The surface covered by the binder was a largely helical patch on a bacterial response regulatory domain-containing protein, with exposed methionines in the middle and charged and polar side chains around the rim. The binder was a helical minibinder of 90 residues. All structures and outcomes described here were computed, by predicting each complex and assessing its interface, and none was measured.

Target sequence: MHVLIADDDHVTVQLLSSVLKASGFELTIARDAMQAVMMAMRNPPDAVILDIGMPGGSGLQVLERLKASTKTNAVPVIVVTALTDPALPRKAAALGADEFFTKPIALDRLRSALDRLLGKSPPAEPGHERDRD

Starting binder: MTDDERLEELERRYPADFARLAREVAEELAGEEPEEGAELADDELEILDFMLEAVAQMSDEQIRRDIRFAKQQGLRALYSKLLAQAARSR

This is the structural model for those sequences.
């Protein structure tokens, strides 16, 4: 499984890389919006983790481009950002974001979201809840 | 829109310095020659369309970095077209 991380914050990239490589993901790193689009169009990943606060002011444009292209429109996009504008989660969802997190993020929650979006079955929960009908 | 029309639009939106920036990157990368007549692959067309959307918000340093990155990613036809367009601009 190949994940593209689009974030210019070295600390965040290092943390995500450590967790996701330990989980067996192959990673590519984009440091600005144009790099993210170039990498995704050239070699479409299985998922994207996108910081819409990257320099260049184009993070939502990246999301919009990825969801508009037949090469990448099926690729799940998880937005992870330090921006606190309360309209951002709704804007990102309207453009097709599959999940939205603010930094700092619980890495377990990010990993769980990624697994769900990639169609991975979670481990059976101890004490399964009652089945739907 | 043809590849050349897209490149002309990009240069129009980011005027005289685009040619200089592309030449600076080419010199930095040991003077690699553009490949004349190359046609853009489908992924390169999508990238060019994104460049047209985003270029007005980009600084010279971002543009230089992104031209350099296109070369590194093996986007040879796009890189060659950007350099060829820069050579035609005056």
């Amino acid at each position: 499984m190949h994940v593209l991380i689009a974030d210019d914050d070295h600390v965040t990239v290092q943390l995500l890389s450590s967790v996701l490589k330990a989980s067996g993901f192959e990673l590519t790193i984009a440091r600005d919006a144009m790099q993210a689009v170039m990498m995704a169009m050239r070699n479409p990943p299985d998922a994207v983790i996108l910081d819409i606060g990257m320099p260049g002011g184009s993070g939502l444009q990246v999301l919009e481009r990825l969801k508009a292209s037949t090469k990448t429109n099926a690729v799940p996009v998880i937005v992870v950002t330090a921006l606190t504008d309360p309209a951002l989660p709704r804007k990102a969802a309207a453009l097709g974001a599959d999940e939205f997190f603010t930094k700092p993020i619980a890495l377990d929650r990010l990993r769980s979201a990624l697994d769900r979006l990639l169609g991975k079955s979670p481990p059976a929960e101890p004490g399964h809840e009652r089945d739907r009908d | 829109m043809t590849d050349d029309e897209r490149l002309e639009e990009l240069e129009r939106r980011y005027p005289a310095d685009f040619a200089r920036l592309a030449r600076e990157v080419a010199e930095e990368l040991a003077g690699e020659e553009p490949e004349e007549g190359a046609e853009l692959a489908d992924d390169e067309l999508e990238i060019l369309d994104f460049m047209l959307e985003a270029v007005a918000q980009m600084s010279d340093e971002q543009i230089r970095r992104d031209i350099r990155f296109a070369k590194q990613q093996g986007l040879r036809a796009l890189y060659s077209k950007l350099l060829a367009q820069a050579a035609r601009s005056r």

In the starting model, the binder's third helix laid F50 against target A33, M34, V37, Q61, V62 and R65. Binder I47, M51, F69, A70 and L75 shared the job of covering target M34, M38, M39 and M41, while binder D43, E46 and E53 faced the basic rim. Each mutant was built on and compared with the incumbent, the best design so far, which was initially the starting binder.

F69L + A70I was strongly disfavored by the calculation. On the binder's fourth helix, F69 had covered target Q35, M38 and M39, with A70 also against M38. The mutant could not be placed reliably, leaving no new contacts to interpret. Losing a flat ring while enlarging its neighbor may have spoiled the fit around M38.

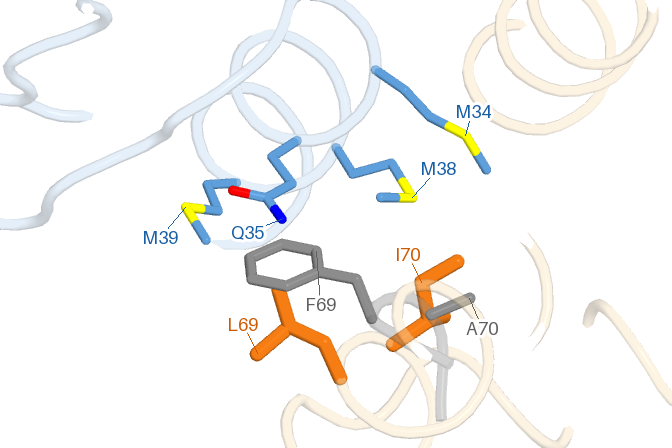
F69L + A70I, with old side chains in gray, new ones in orange, and target M34, Q35, M38 and M39 in blue. Here and below, any dashes link polar atoms that lie close in one sampled model; the text follows the consensus of the predictions, so the two can differ.

With F69M + G74N, the modelled interface deteriorated, and the binder's position became uncertain. Methionine kept the greasy character of F69 but not its rigid face. Binder G74, in a loop, had made a backbone hydrogen bond to target R42, which perhaps depended on glycine's conformational freedom.

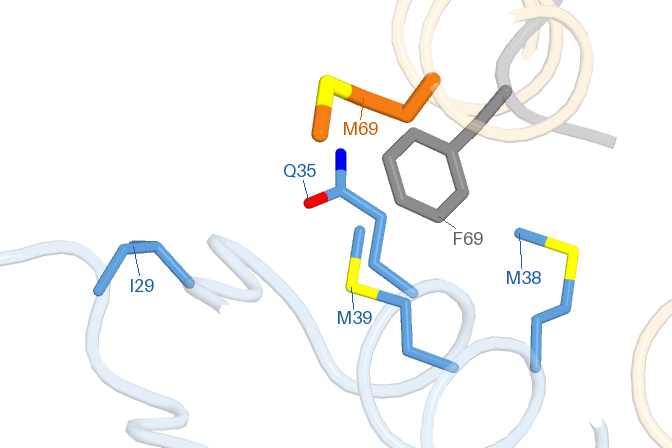
F69M beside target I29, Q35, M38 and M39.

E53D + L75K made the modelled interface deteriorate sharply, with no dependable complex. Binder E53 had formed a salt bridge with target R65, and L75, on the fifth helix, had rested on target M38 and R42. Aspartate has a shorter reach, and lysine would bring positive charge near an arginine, so either could have contributed.

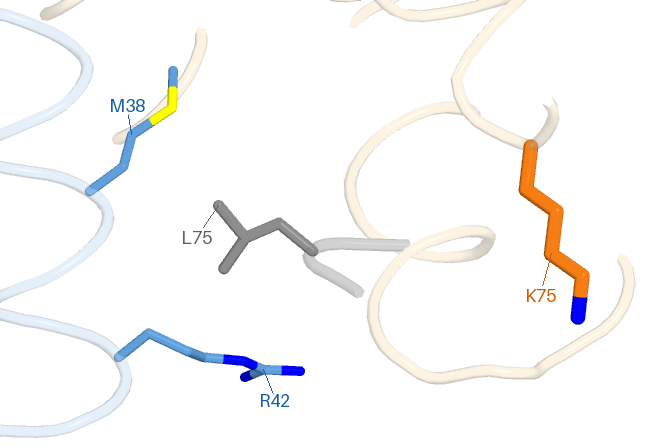
L75K laid onto the earlier design's pose, with target M38 and R42.

The calculation disfavored M51L + Q62F + L75A and gave no clear docking arrangement. Binder M51 had lain against target M34, whereas binder Q62 only grazed target P55 and G56. Trimming L75 to alanine plausibly uncovered target M38, although its effect could not be separated from the others.

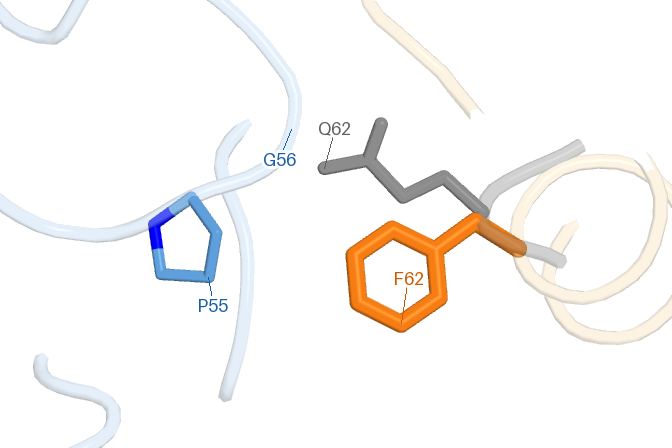
Q62F near target P55 and G56.

D43G + F50R was heavily disfavored. Binder D43 had contacted target M41, R42 and K71, and F50 had occupied the broad site beside target R65. The new geometry was unresolved, but arginine would put charge among nonpolar groups and next to a like charge, and glycine tends to destabilize helices.

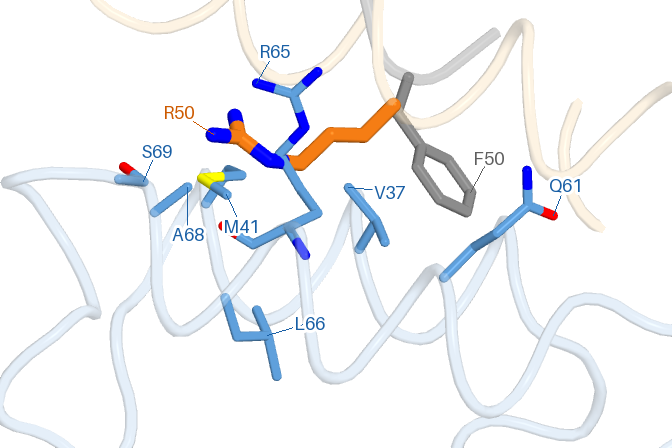
F50R superimposed on the earlier design's pose, with target V37, M41, Q61, R65, L66, A68 and S69.

For D43Q + I47W + L75V, the modelled interface deteriorated greatly, and no trustworthy placement emerged. Binder I47 had nestled against target M38 and M41, where tryptophan may have been too bulky. The accompanying mutations removed an acid and shortened a hydrophobic side chain, both beside target R42.

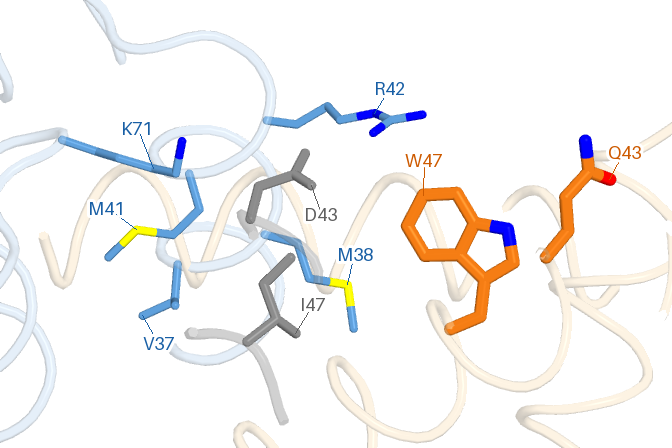
I47W + D43Q laid onto the earlier design's pose, with target V37, M38, M41, R42 and K71.

I47T + E53Q + L75G was disfavored by a wide margin, its contacts left undefined. Binder I47 and L75 had both covered target M38, so a small polar residue and a glycine probably withdrew much of that nonpolar cover. E53Q also neutralized a partner of target R65, but its own effect was not isolated.

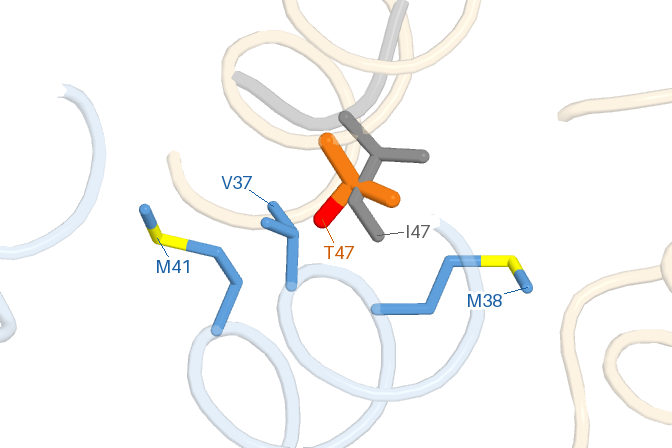
I47T beside target V37, M38 and M41.

E46I + F69K brought a large deterioration of the modelled interface and no settled orientation. Binder E46 had touched target M41, paired with target R65 and hydrogen-bonded to target S69. An isoleucine side chain can make neither polar interaction, and lysine seemed a poor substitute for a ring lying on methionines.

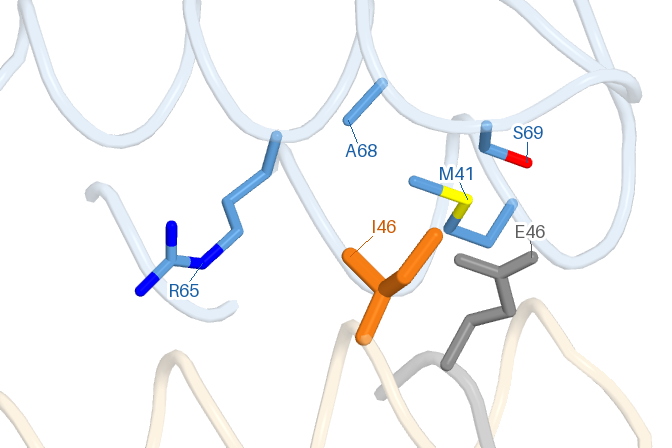
E46I with target M41, R65, A68 and S69.

The calculation strongly disfavored F50M + Q57N and could not position the binder with confidence. Binder Q57 had only brushed target G57, S58 and Q61, making the extensively engaged F50 the likelier source of the loss. Hydrophobicity without the aromatic shape may have been insufficient there.

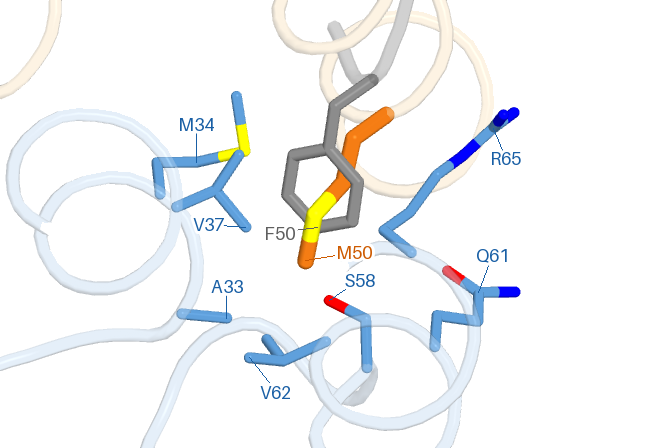
F50M among target A33, M34, V37, S58, Q61, V62 and R65.

With D49S + A70Y, the modelled interface deteriorated severely, and the complex was poorly defined. Binder D49 had lain at the fringe of target R65, while A70 sat directly on target M38. Tyrosine, like isoleucine earlier, may have crowded a space suited to a methyl group.

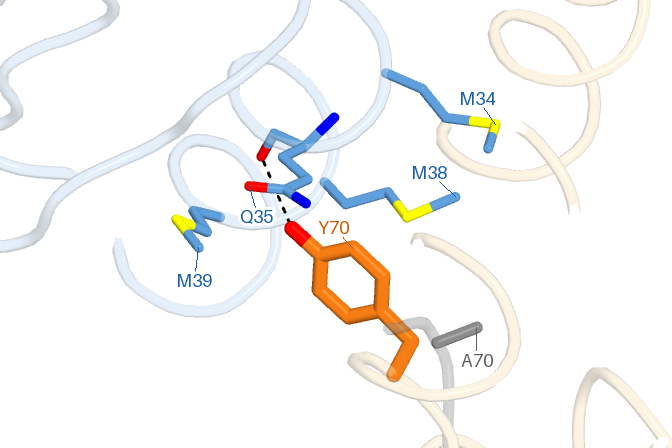
A70Y beside target M34, Q35, M38 and M39.

I47A + Q57L + Q62L was disfavored and yielded no reliable binding mode. Alanine presumably fell short of target M38 and M41, which I47 had reached, and making two peripheral binder glutamines hydrophobic did not make up the difference.

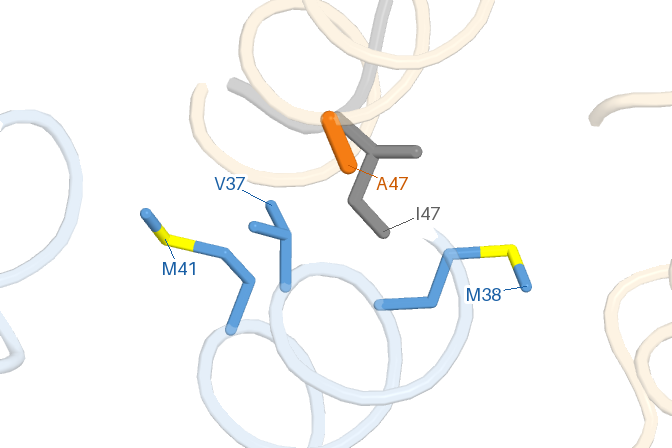
I47A with target V37, M38 and M41.

Under D66L + F69Y, the modelled interface deteriorated steeply, leaving the docking uncertain. Binder D66 had touched target M34 but lay near the like charge of target D32, a repulsion that leucine should have removed. Either leucine's branched shape or a new hydroxyl on the ring covering target M38 and M39 may have outweighed that relief.

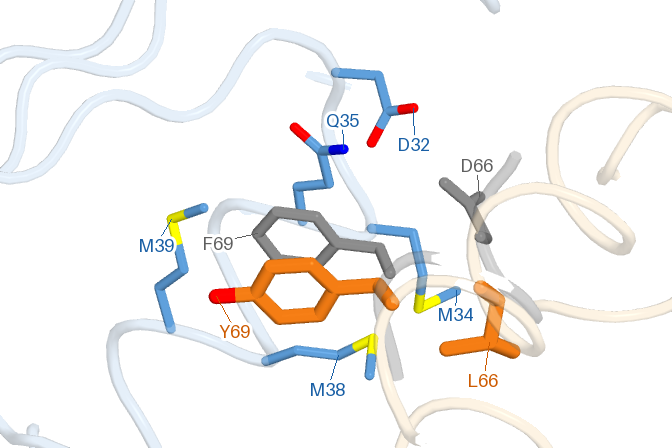
F69Y + D66L near target D32, M34, Q35, M38 and M39.

I47E + D49M was strongly disfavored, with no credible arrangement of the chains. Glutamate in place of I47 would press a charge against target M38 and M41, probably at a high cost in lost hydration. D49M also took an acid away from the vicinity of target R65.

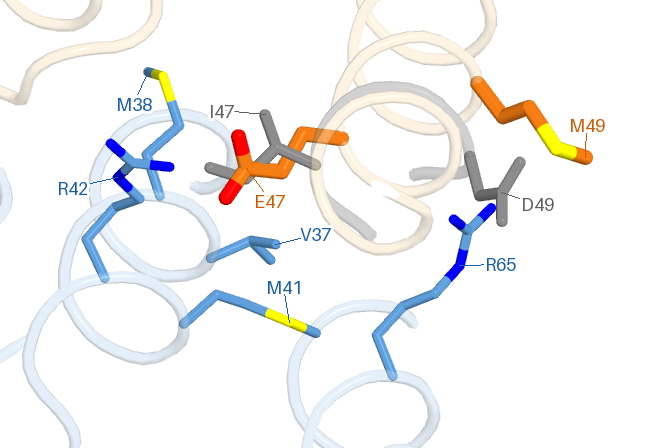
I47E + D49M with target V37, M38, M41, R42 and R65.

The calculation disfavored D43N + E46M + R65A, and the new contacts could not be established. Binder D43 and E46 had faced the target's basic rim, and the binder's own R65 had formed a salt bridge with target D32. Removing these complementary charges together offered a plausible explanation.

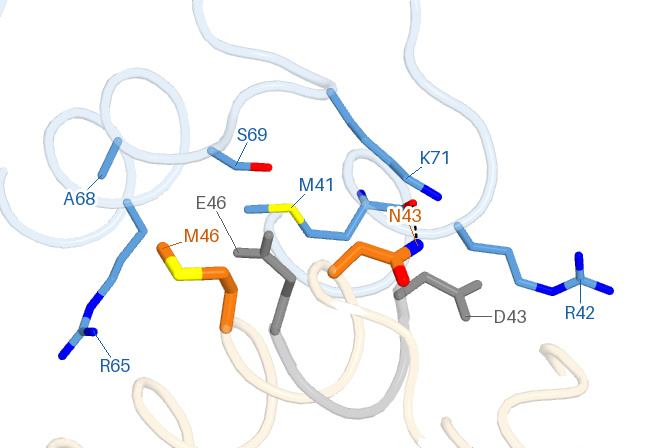
E46M + D43N beside target M41, R42, R65, A68, S69 and K71.

With E53Q + D66M, the modelled interface improved, and this mutant became the incumbent. Binder M66 lay against both target M34 and M38, replacing an acid near target D32 with a flexible nonpolar chain. Binder Q53 only skimmed target R65, its salt bridge gone. Binder M58 also lost target M34, and binder R65 lost its bridge to D32. Better packing and less repulsion at position 66 probably outweighed these losses, though D66M was never tested alone.

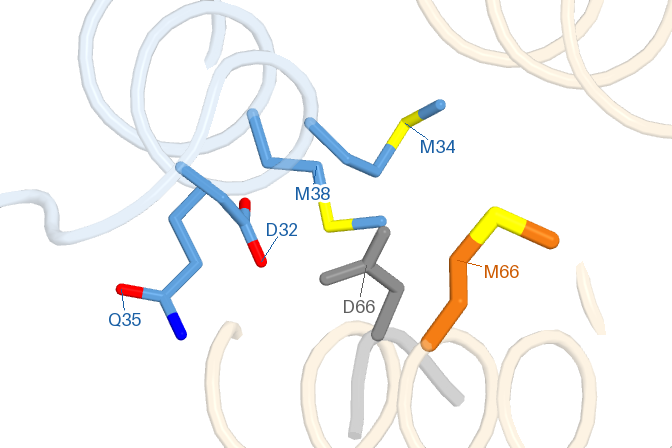
D66M with target D32, M34, Q35 and M38.

M51Q + A54N + Q62E was heavily disfavored against the new incumbent and could not be docked convincingly. Binder M51 had by now covered target M34 and M38, A54 had grazed M34, and Q62 had no consistent partner. Added polarity over the methionines or the new negative charge could have been responsible.

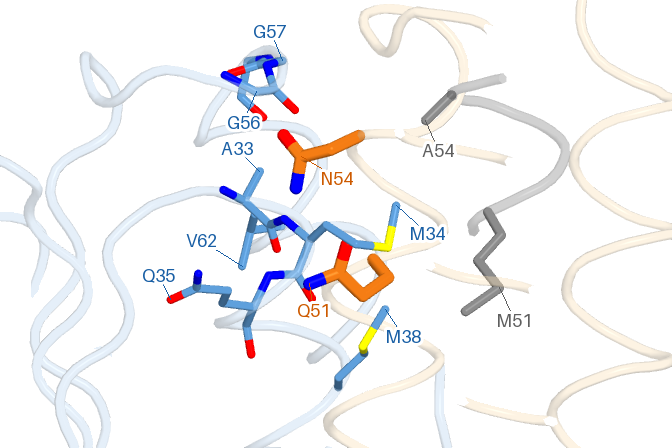
M51Q + A54N laid onto the earlier design's pose, with target A33, M34, Q35, M38, G56, G57, S58 and V62.

E35D + M51Q + A54N was favored by the calculation, and all three mutations were carried forward. Binder N54 settled against target M34, while Q51 kept only a light touch on M34 and M38. Binder E44 gained a salt bridge to target R42, and binder M66 lost M38. The binder's loop position 35 had no steady target contact before or after. Since the previous mutant shared M51Q + A54N, its loss probably involved Q62E, although an indirect benefit from E35D remained possible.

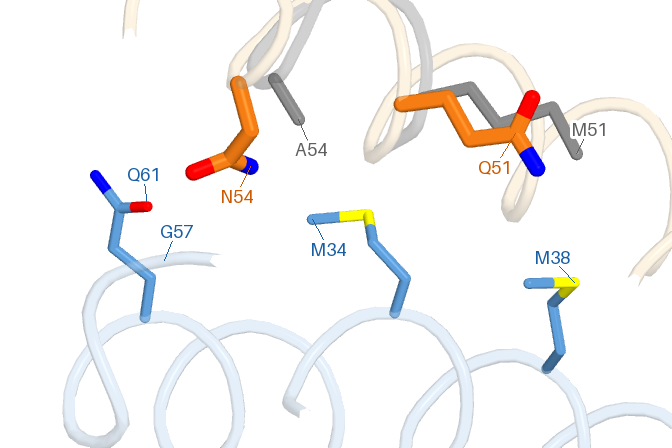
M51Q + A54N beside target M34, M38, G57 and Q61.

E24F + D60P improved the modelled interface and joined the incumbent. Neither binder position, on the second and fourth helices respectively, touched the target consistently before or after, so the contacts did not explain the gain.

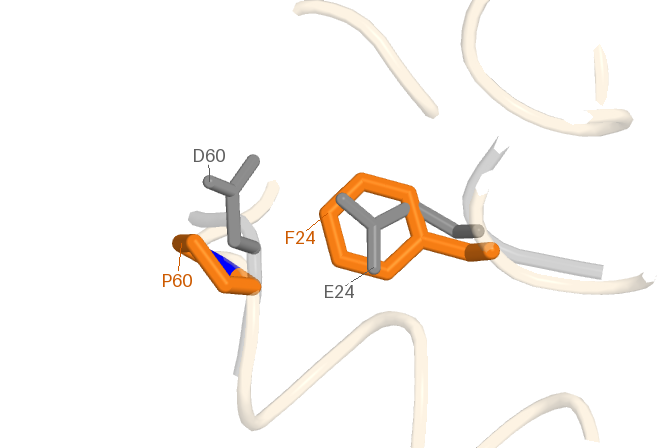
E24F + D60P, with no target residue close enough to be drawn.

With E46T + L75W, the modelled interface deteriorated sharply. Binder T46 lost the contact with target M41 and the hydrogen bond to target S69, merely brushing target R65. W75 still covered target M38 and R42, but binder D43 and E44 lost their salt bridges to R42, and D43 left M41. New contacts, a bridge from D43 to target K71 and binder Q73 against R42, did not compensate. Threonine may have lacked glutamate's polar reach, while tryptophan may have disturbed the surroundings of R42.

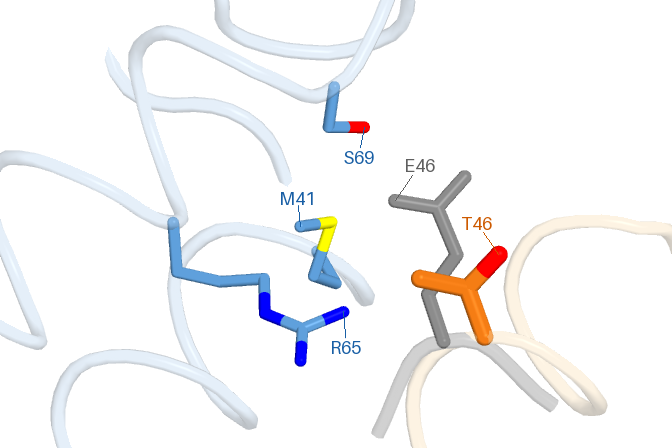
E46T with target M41, R65 and S69.

The best design overall therefore carried E24F + E35D + M51Q + E53Q + A54N + D60P + D66M. Its interface was confidently predicted and strongly favored over that of the starting binder.

Final binder: MTDDERLEELERRYPADFARLARFVAEELAGEEPDEGAELADDELEILDFQLQNVAQMSPEQIRRMIRFAKQQGLRALYSKLLAQAARSR

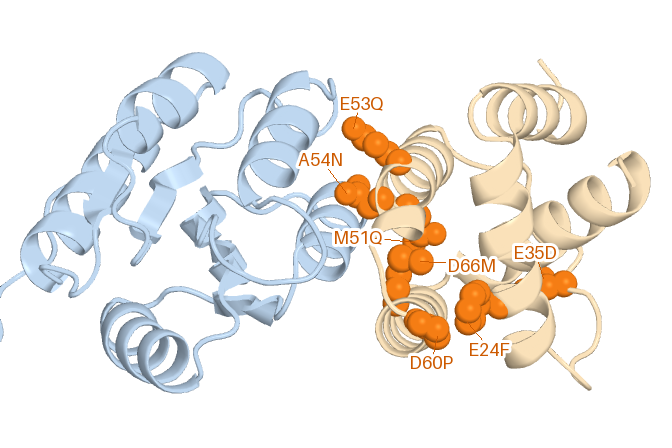
The whole final complex, with the target in pale blue, the binder in pale orange and side chains that differ from the start as orange spheres.

The predictions favored a closely fitted nonpolar center, although every mutant combined mutations and so each positional preference remained an inference. Binder F50 supplied an aromatic ring against target M34, V37, Q61 and R65, and F69 another over target Q35, M38 and M39. Around target M38, the preferred binder residues were medium-sized aliphatics at 47 and 75 and a small alanine at 70. Every mutant that shrank, enlarged or added polarity to these positions was disfavored. Beside target M34, the favored designs had methionine at 66, avoiding an acid near target D32, and accommodated amides at 51 and 54.

At the rim, the predictions favored acids and hydrogen-bonding groups. In the final model, binder D43 and E44 paired with target R42, binder E46 bonded to target S69, and binder Q73 made a backbone hydrogen bond with R42. Target R65 took a salt bridge from binder D49 and a hydrogen bond from Q53, so position 53 did not need a charge. The calculated preference was to keep the acids at 43, 46 and 49 facing this rim, and to keep charge and extra bulk out of the central nonpolar positions.